Client: My target is a MarR family DNA-binding transcriptional regulator from Rhodanobacteraceae: MKHLSPTEASRIMFALLQKVRTSTGGGGQLSLAATATLFAAMKNPGELQFDLVKEVGGVTAAAISRQIDVLDGNTKTKAGESIPRLLQRNRANTSRVNNQIDLTPEGEAFAKEFAEYMNTLLERATR

The starting antibody Fv, numbered sequentially along each chain, is: VH: EVQLVESGGGLIQPGGSLRLSCAASGFTLSEFYMSWVRQAPGKGLEWVSVIENSGSTYYADSVKGRFTISRDNSKNTLYLQMSSLRAEDTAVYYCARVLLGRLDYWGQGTMVTVSS VL: DIQMTQSPFTLSASVGDRVTITCRASQSINGALNWYQQKPGKAPKLLIYAATSLQSGVPSRFSGSESGTDFTLTISSLQPEDFATYYCQQMKSTPWTFGQGTKVEIK

Folding the sequences together gives this model.
Amino acid sequence: MKHLSPTEASRIMFALLQKVRTSTGGGGQLSLAATATLFAAMKNPGELQFDLVKEVGGVTAAAISRQIDVLDGNTKTKAGESIPRLLQRNRANTSRVNNQIDLTPEGEAFAKEFAEYMNTLLERATR
Amino acid sequence: EVQLVESGGGLIQPGGSLRLSCAASGFTLSEFYMSWVRQAPGKGLEWVSVIENSGSTYYADSVKGRFTISRDNSKNTLYLQMSSLRAEDTAVYYCARVLLGRLDYWGQGTMVTVSS
Amino acid sequence: DIQMTQSPFTLSASVGDRVTITCRASQSINGALNWYQQKPGKAPKLLIYAATSLQSGVPSRFSGSESGTDFTLTISSLQPEDFATYYCQQMKSTPWTFGQGTKVEIK
């Protein structure tokens, strides 16, 4: 297993951040909080909202709920912006307020494209 | 397999109305933004309209107030209701699926001719 | 509205040539730039999205680049099936405007 230098790791992370900016739609303006919420949901699709709050850490349940609203396309858009819906809330069988958080088909496409891109970057770095 | 099939084009007089349909198969239409794009004979592509999965709609200025994009989720079908048609609306009309800020699948188009 | 200025309008080239088509946005579009190929009588086909990303199934001789508001589509070695009209399109904000098109013709 090859260990990355700080420079190699930084190049990879920069490229991945650019992928998030350019390939989630919506004019490239996802906040760090929204990005963290997206990836928390992507690593465990279908997990309950309150578990997402615990995983992100250092944030309120209300703050996570606002990030999910951004990511499920329910936030009012500025005219002319394309804002794909990446997450969706589904009712869990336990509580009306503790929804199951799933990826939408566009969210699944992004997750697949992100993984493919990351694999490409890692292959180049470990040559 | 993703397919989009447009229909409903034809010859119409100025001021007339026409409804275009786009039947989608291989995916659930309501899960994606859907768009209409047109191309006048011998000319370039012009974006016409989009409907978001939320139901919000947007239009090019040239068609605003005259065209209405809509969908019927039970039929997996996108529509473009066109009214007050003008000669400059003569074009092939394409429907297209929006995936993460791109038009990844297009129908083959249906021709609308507005002529007196 | 965001205007897309595409050049050249027509380009003559031979099989094997390196072809470059440019597109300029009238304002920043944060990389929200797509390239499409259209053959006569056919619907457009997506080639490049997000300025530089290759659509699945598109040959690797196609590539895109971005510098500020300037975007390029490059075909590294032109093939007979590449004679077509090419369009750029911004999807940063509606209206999702297209460039005027570049027709690539056999020399």
């Amino acid at each position: 297993m090859k260990h990355l230098s700080p420079t190699e790791a930084s190049r990879i992370m920069f490229a991945l951040l650019q992928k998030v900016r350019t390939s989630t739609g919506g004019g490239g303006q996802l906040s760090l909080a929204a990005t963290a919420t997206l990836f928390a949901a992507m690593k465990n699709p279908g997990e309950l909202q309150f578990d997402l709050v615990k995983e992100v850490g250092g944030v309120t349940a209300a703050a996570i709920s606002r990030q999910i609203d951004v990511l499920d396309g329910n936030t009012k858009t500025k005219a002319g912006e394309s804002i794909p819906r990446l997450l969706q809330r589904n009712r869990a069988n336990t509580s009306r307020v503790n929804n199951q958080i799933d990826l939408t088909p566009e969210g699944e496409a992004f997750a697949k494209e992100f993984a493919e891109y990351m694999n490409t970057l890692l292959e180049r770095a470990t040559r | 397999e993703v397919q989009l099939v447009e229909s409903g084009g034809g010859l119409i007089q100025p001021g007339g109305s026409l409804r275009l349909s786009c039947a989608a198969s291989g995916f659930t239409l309501s899960e994606f933004y859907m768009s209409w794009v047109r191309q006048a004979p011998g000319k370039g592509l012009e974006w016409v309209s989009v409907i978001e999965n939320s139901g919000s709609t947007y239009y090019a200025d040239s068609v605003k107030g005259r065209f209405t994009i809509s969908r019927d989720n039970s039929k997996n079908t996108l529509y473009l209701q066109m009214s007050s048609l003008r000669a400059e609306d003569t074009a092939v009309y394409y429907c297209a699926r929006v995936l993460l800020g791109r038009l990844d699948y297009w129908g083959q188009g249906t021709m609308v001719t507005v002529s007196s | 509205d965001i205007q897309m200025t595409q050049s050249p309008f027509t380009l003559s080239a031979s099989v094997g040539d390196r072809v470059t088509i440019t597109c300029r946005a009238s304002q920043s579009i944060n990389g929200a730039l797509n390239w499409y190929q259209q053959k006569p009588g056919k619907a457009p086909k997506l080639l490049i999205y997000a300025a530089t990303s290759l659509q699945s199934g598109v040959p690797s001789r196609f590539s895109g680049s971005e510098s500020g508001t300037d975007f390029t589509l490059t075909i590294s070695s032109l093939q007979p099936e590449d004679f077509a009209t090419y369009y750029c399109q911004q999807m940063k904000s509606t209206p999702w405007t297209f460039g005027q098109g570049t027709k690539v013709e056999i020399k």

Where does it sit?

Consultant: Every structure and binding outcome here is a prediction from a modelled interface, not a measurement. The heavy chain meets a target helix bearing P105, E106, A109, F110 and E113. The light chain reaches the target's helical K19, R21 and T22, and nearby G27. Both chains touch the target loop running from G80 to R85.

Client: What about heavy-chain L100F? That CDR-H3 leucine nestles among target P84, E106, A109 and F110, and its backbone hydrogen-bonds to E106.

Consultant: Predicted affinity is far lower, and no reliable pose emerges. The space between loop and helix probably cannot take a rigid ring.

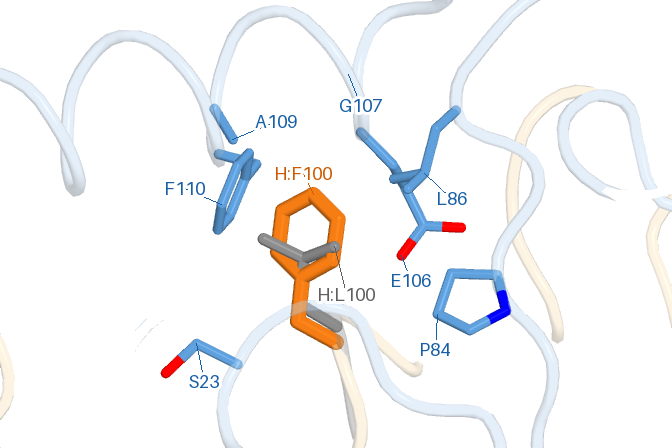
Heavy-chain L100F overlaid on the earlier pose, with the old side chain gray, the new one orange, and target residues including P84, E106 and F110 blue. In every panel, a dashed line is a polar contact in that particular model; the discussion ignores those that don't recur across predictions.

Client: And heavy-chain L99I, where the leucine rests against target E106?

Consultant: Computed binding drops sharply, leaving the placement uncertain. Isoleucine is the same size, but branching nearer the backbone may distort CDR-H3.

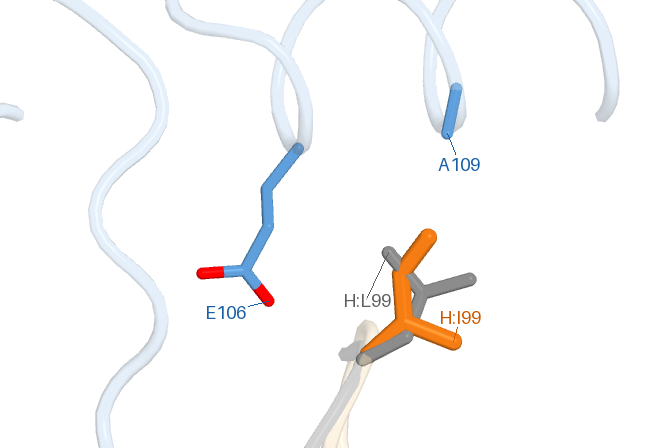
Heavy-chain L99I beside target E106 and A109.

Client: How does heavy-chain L100W fare, replacing the leucine among target P84, E106, A109 and F110?

Consultant: It is a much poorer predicted binder, without a dependable pose. As with phenylalanine, the ring is likely too bulky.

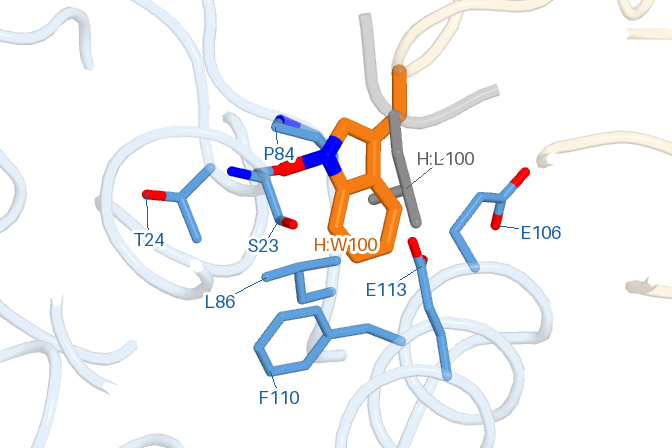
Heavy-chain L100W with target P84, L86, E106 and F110.

Client: Heavy-chain G101 makes no lasting contact with the target. What does G101V do?

Consultant: It is predicted to impair binding severely, and the complex is unresolved. Contacts don't explain this, though CDR-H3 may need glycine's flexibility or small size.

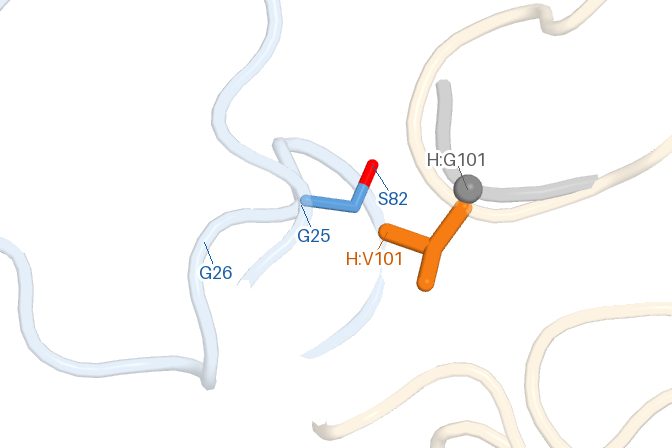
Heavy-chain G101V overlaid on the earlier pose near target G25, G26 and S82.

Client: What about light-chain W96S, in CDR-L3? The tryptophan lies against target S82.

Consultant: That candidate is less likely to bind, by the model. Serine keeps no consistent target contact, presumably being too short to reach the loop.

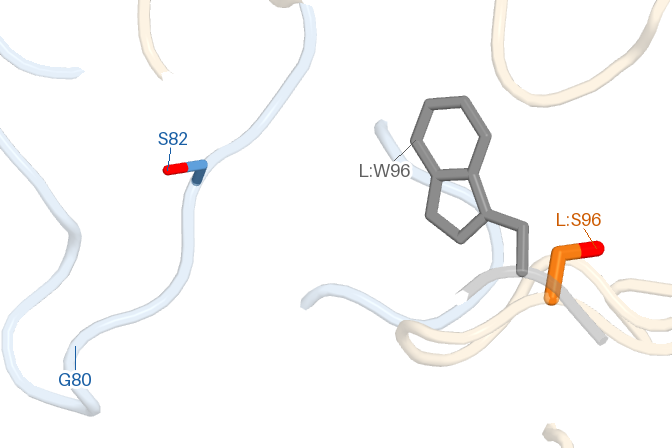
Light-chain W96S with target G80 and S82.

Client: Heavy-chain E52, in CDR-H2, only grazes target E81. What happens with E52Y?

Consultant: Computed binding goes down steeply, with no trustworthy pose. Losing so faint a contact explains little, but tyrosine may crowd the target loop.

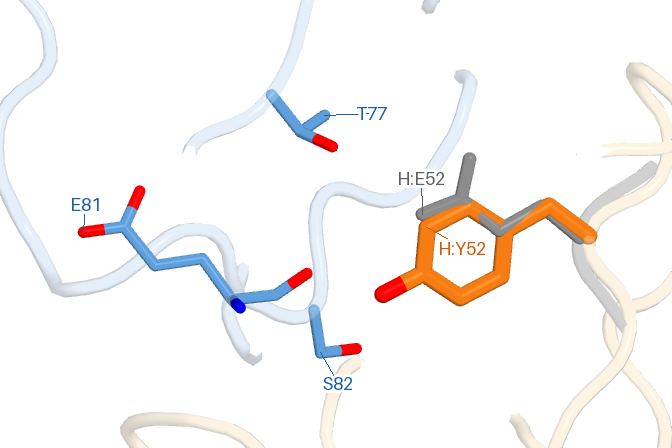
Heavy-chain E52Y overlaid on the earlier pose near target T77, E81 and S82.

Client: And heavy-chain Y33F? This CDR-H1 tyrosine hydrogen-bonds to the backbone of target I83.

Consultant: Predicted affinity is higher, so this becomes the working design. Phenylalanine lies against target S82, while the hydrogen bond goes, as does heavy-chain N53's contact with target R85. Perhaps the hydroxyl's bond does not repay the cost of burying a polar group in that orientation.

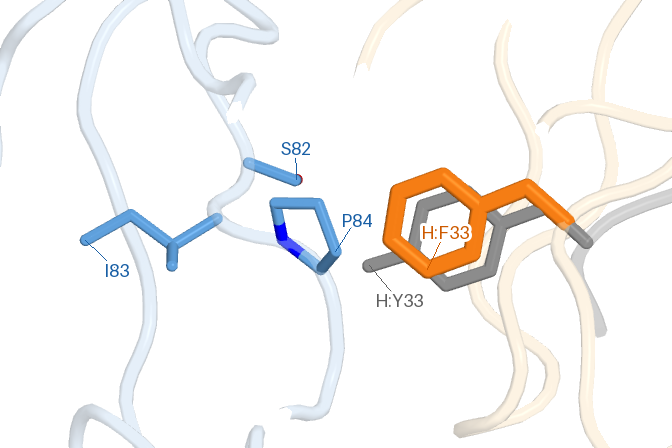
Heavy-chain Y33F with target S82, I83 and P84.

Client: On that background, what about heavy-chain R102T? The CDR-H3 arginine forms a salt bridge with target E113.

Consultant: The candidate is far less likely to bind, by the model, and cannot be placed reliably. Short, neutral threonine cannot supply that charge pairing, which probably matters.

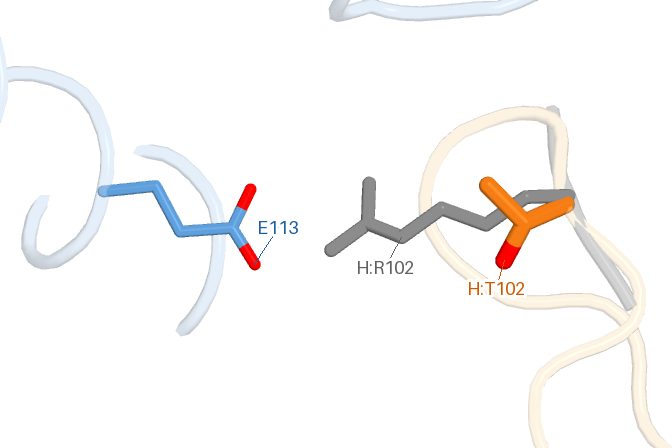
Heavy-chain R102T overlaid on the earlier pose beside target E113.

Client: What about heavy-chain E52L+V98N? In the working design, the glutamate hydrogen-bonds to target S82 and the valine just brushes target E106.

Consultant: Together they are predicted to impair binding greatly, and the pose is doubtful. Leucine cannot make that side-chain hydrogen bond, and asparagine might unsettle the base of CDR-H3, but their effects can't be separated.

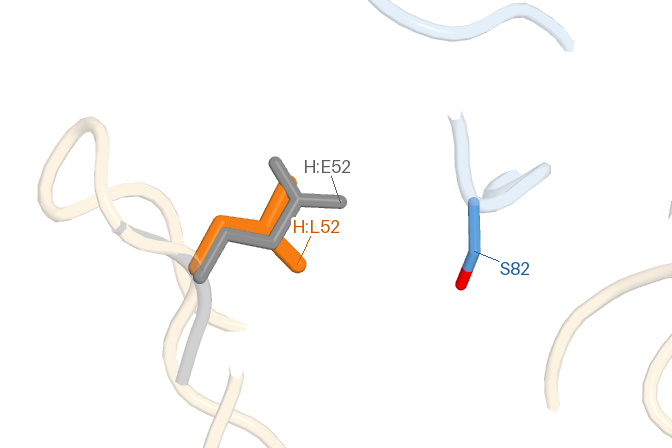
Heavy-chain E52L beside target S82.

Client: Suppose heavy-chain R102Y replaces the arginine paired with target E113?

Consultant: Predicted affinity is much lower, with no credible pose. Both a small and a large neutral replacement fare badly, which suggests that the positive charge is what counts.

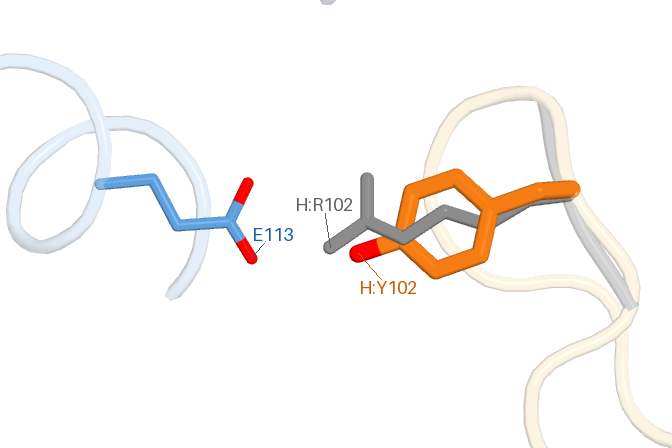
Heavy-chain R102Y overlaid on the earlier pose beside target E113.

Client: Heavy-chain F32, in CDR-H1, covers target P105 and E106. How does F32R do?

Consultant: It is a far poorer predicted binder, and its position is unclear. Despite the nearby glutamate, this spot seems to favor a flat, nonpolar face over a flexible, charged side chain.

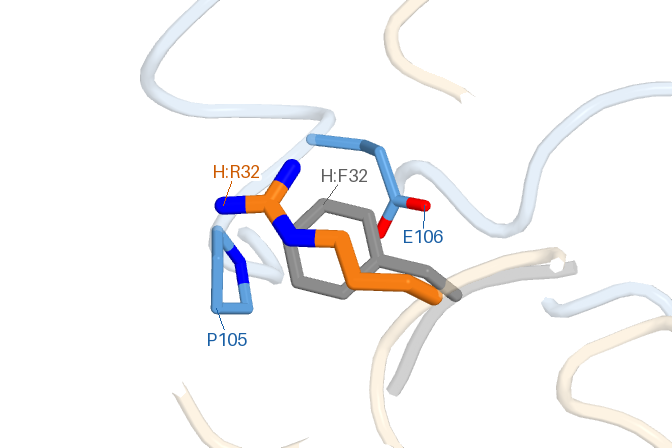
Heavy-chain F32R with target P105 and E106.

Client: And heavy-chain N53H+L100S? The asparagine skims target R85, and the leucine sits among target P84, E106, A109 and F110.

Consultant: Computed binding falls a long way, and no convincing complex forms. Serine would plausibly underfill the space that the rings seem to overfill, although the histidine may contribute too.

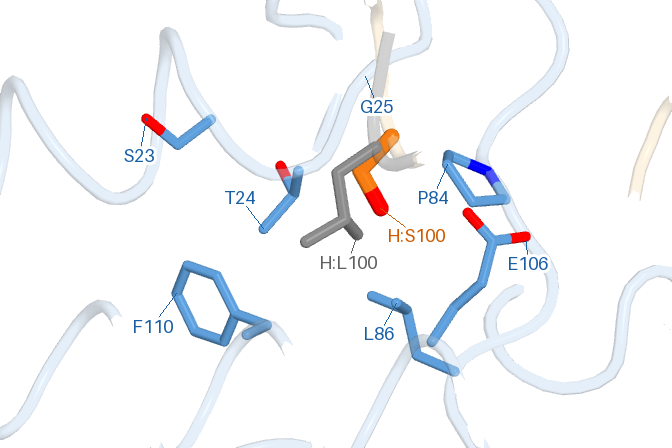
Heavy-chain L100S with target P84, L86, E106 and F110.

Client: What about light-chain N30V, in CDR-L1? The asparagine has a backbone hydrogen bond with target R21.

Consultant: This mutation is predicted to improve binding and joins heavy-chain Y33F in the working design. The hydrogen bond gives way to contact with target G26. A compact nonpolar side chain may lie well against this glycine-rich stretch.

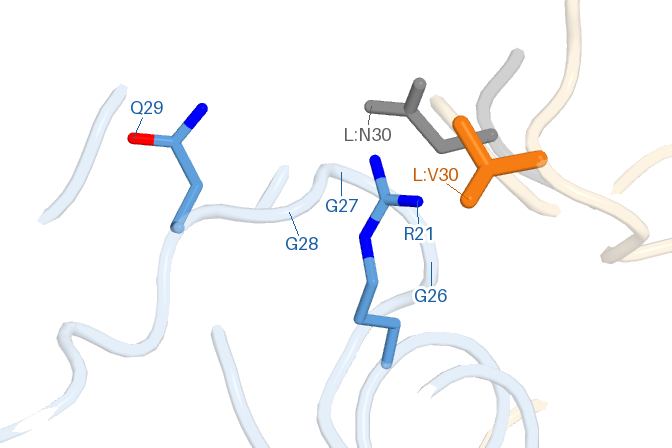
Light-chain N30V with target R21, G26 and G27.

Client: How about heavy-chain L29F+E31F? Both are in CDR-H1, where the leucine has no regular target contact and the glutamate leans on target P105.

Consultant: By the model, the pair is much less likely to bind, and the pose is unreliable. Two added rings could reshape the loop or crowd the target helix; neither can be singled out.

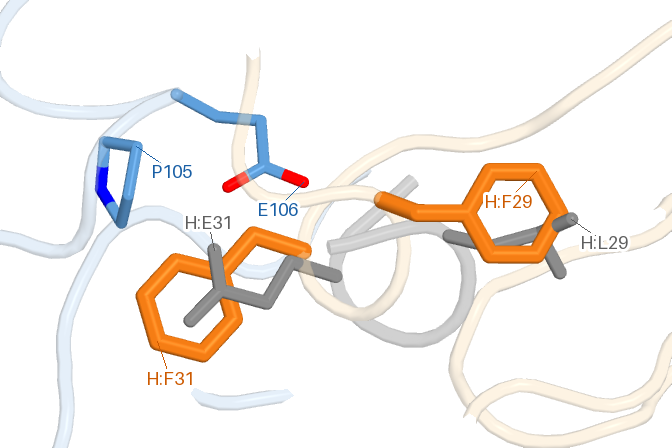
Heavy-chain L29F+E31F near target P105 and E106.

Client: And heavy-chain E31N alone, changing that glutamate against target P105?

Consultant: Predicted affinity is far lower. Asparagine only brushes target R85 and E106, the P105 contact disappears, and heavy-chain Y58 loses touch with target G80. Glutamate's extra length, and perhaps its charge, may help seat the heavy chain.

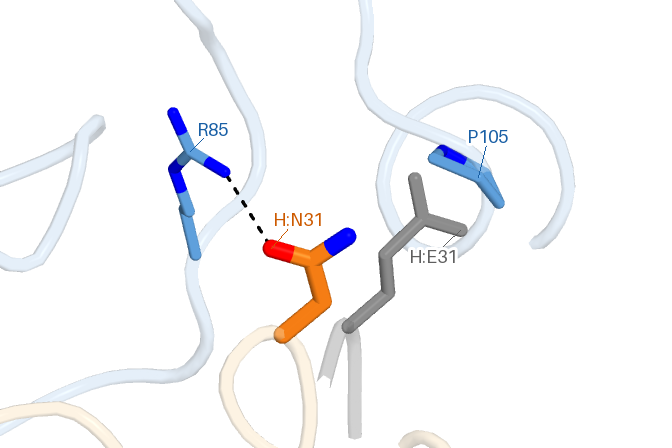
Heavy-chain E31N with target R85 and P105.

Client: What about heavy-chain F33R+Y58N? The phenylalanine lies against target S82, and the CDR-H2 tyrosine against target A79 and G80.

Consultant: Computed binding goes up, and both mutations enter the working design. The arginine hydrogen-bonds to target S82 through that residue's backbone and side chain, lies along I83 and P84, and forms a salt bridge with E106. The asparagine only grazes target G80.

Elsewhere, heavy-chain E52 settles against target S82, and light-chain V30 gains a backbone hydrogen bond with target T22. Light-chain S93 shifts from target E81 to G80, and light-chain K92 loses a salt bridge with E81. Arginine's several polar partners plausibly repay its burial better than tyrosine's does, but neither mutation is assessed alone, so the gain belongs to the pair.

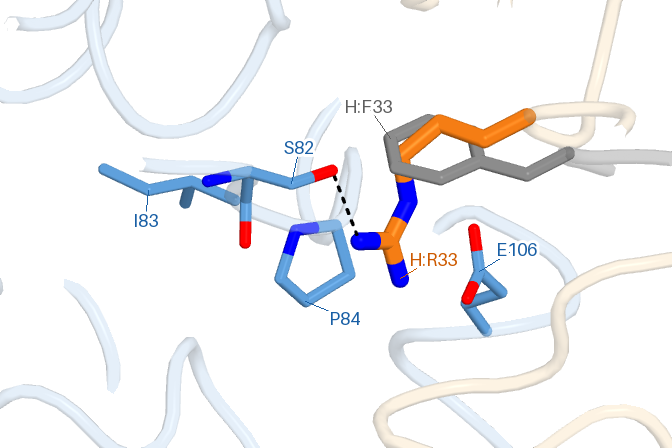
Heavy-chain F33R with target S82, I83, P84 and E106.

Client: Which design comes out best overall?

Consultant: The one carrying heavy-chain Y33R+Y58N and light-chain N30V. It is a far better predicted binder than the start, with a confidently modelled interface.

Its sequence is: VH: EVQLVESGGGLIQPGGSLRLSCAASGFTLSEFRMSWVRQAPGKGLEWVSVIENSGSTNYADSVKGRFTISRDNSKNTLYLQMSSLRAEDTAVYYCARVLLGRLDYWGQGTMVTVSS VL: DIQMTQSPFTLSASVGDRVTITCRASQSIVGALNWYQQKPGKAPKLLIYAATSLQSGVPSRFSGSESGTDFTLTISSLQPEDFATYYCQQMKSTPWTFGQGTKVEIK

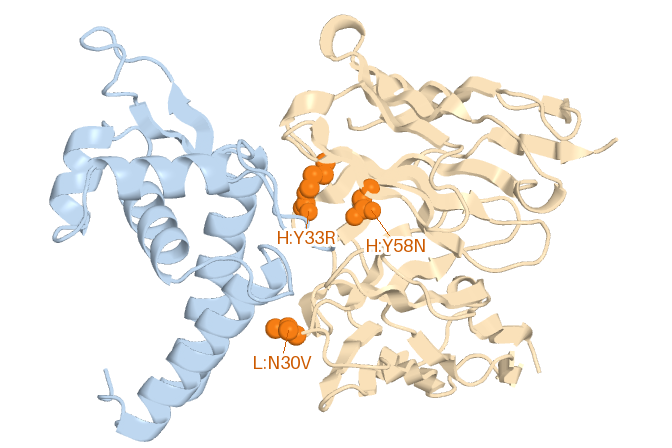
The whole final complex, with the target pale blue, the binder pale orange and side chains that differ from the start as orange spheres.

Client: So what does this target want from a binder?

Consultant: The predictions favor an intact CDR-H3: heavy-chain L99 against target E106, a medium-sized aliphatic L100 between target P84 and F110, glycine at 101, and a positive R102 facing target E113. They also favor heavy-chain E31 at target P105 and an aromatic F32 beside it.

Around target S82, they favor the bulky light-chain W96, the hydrogen-bonding heavy-chain E52, and heavy-chain R33 linking that loop to target E106, though the arginine's support comes only alongside Y58N. Near the target's R21 and glycine-rich stretch, a small nonpolar light-chain V30 is preferred to asparagine.

They argue against rings at heavy-chain 52 or 100, early-branching side chains at 99 or 101, arginine at 32, asparagine at 31, neutral residues at 102, and serine at light-chain 96.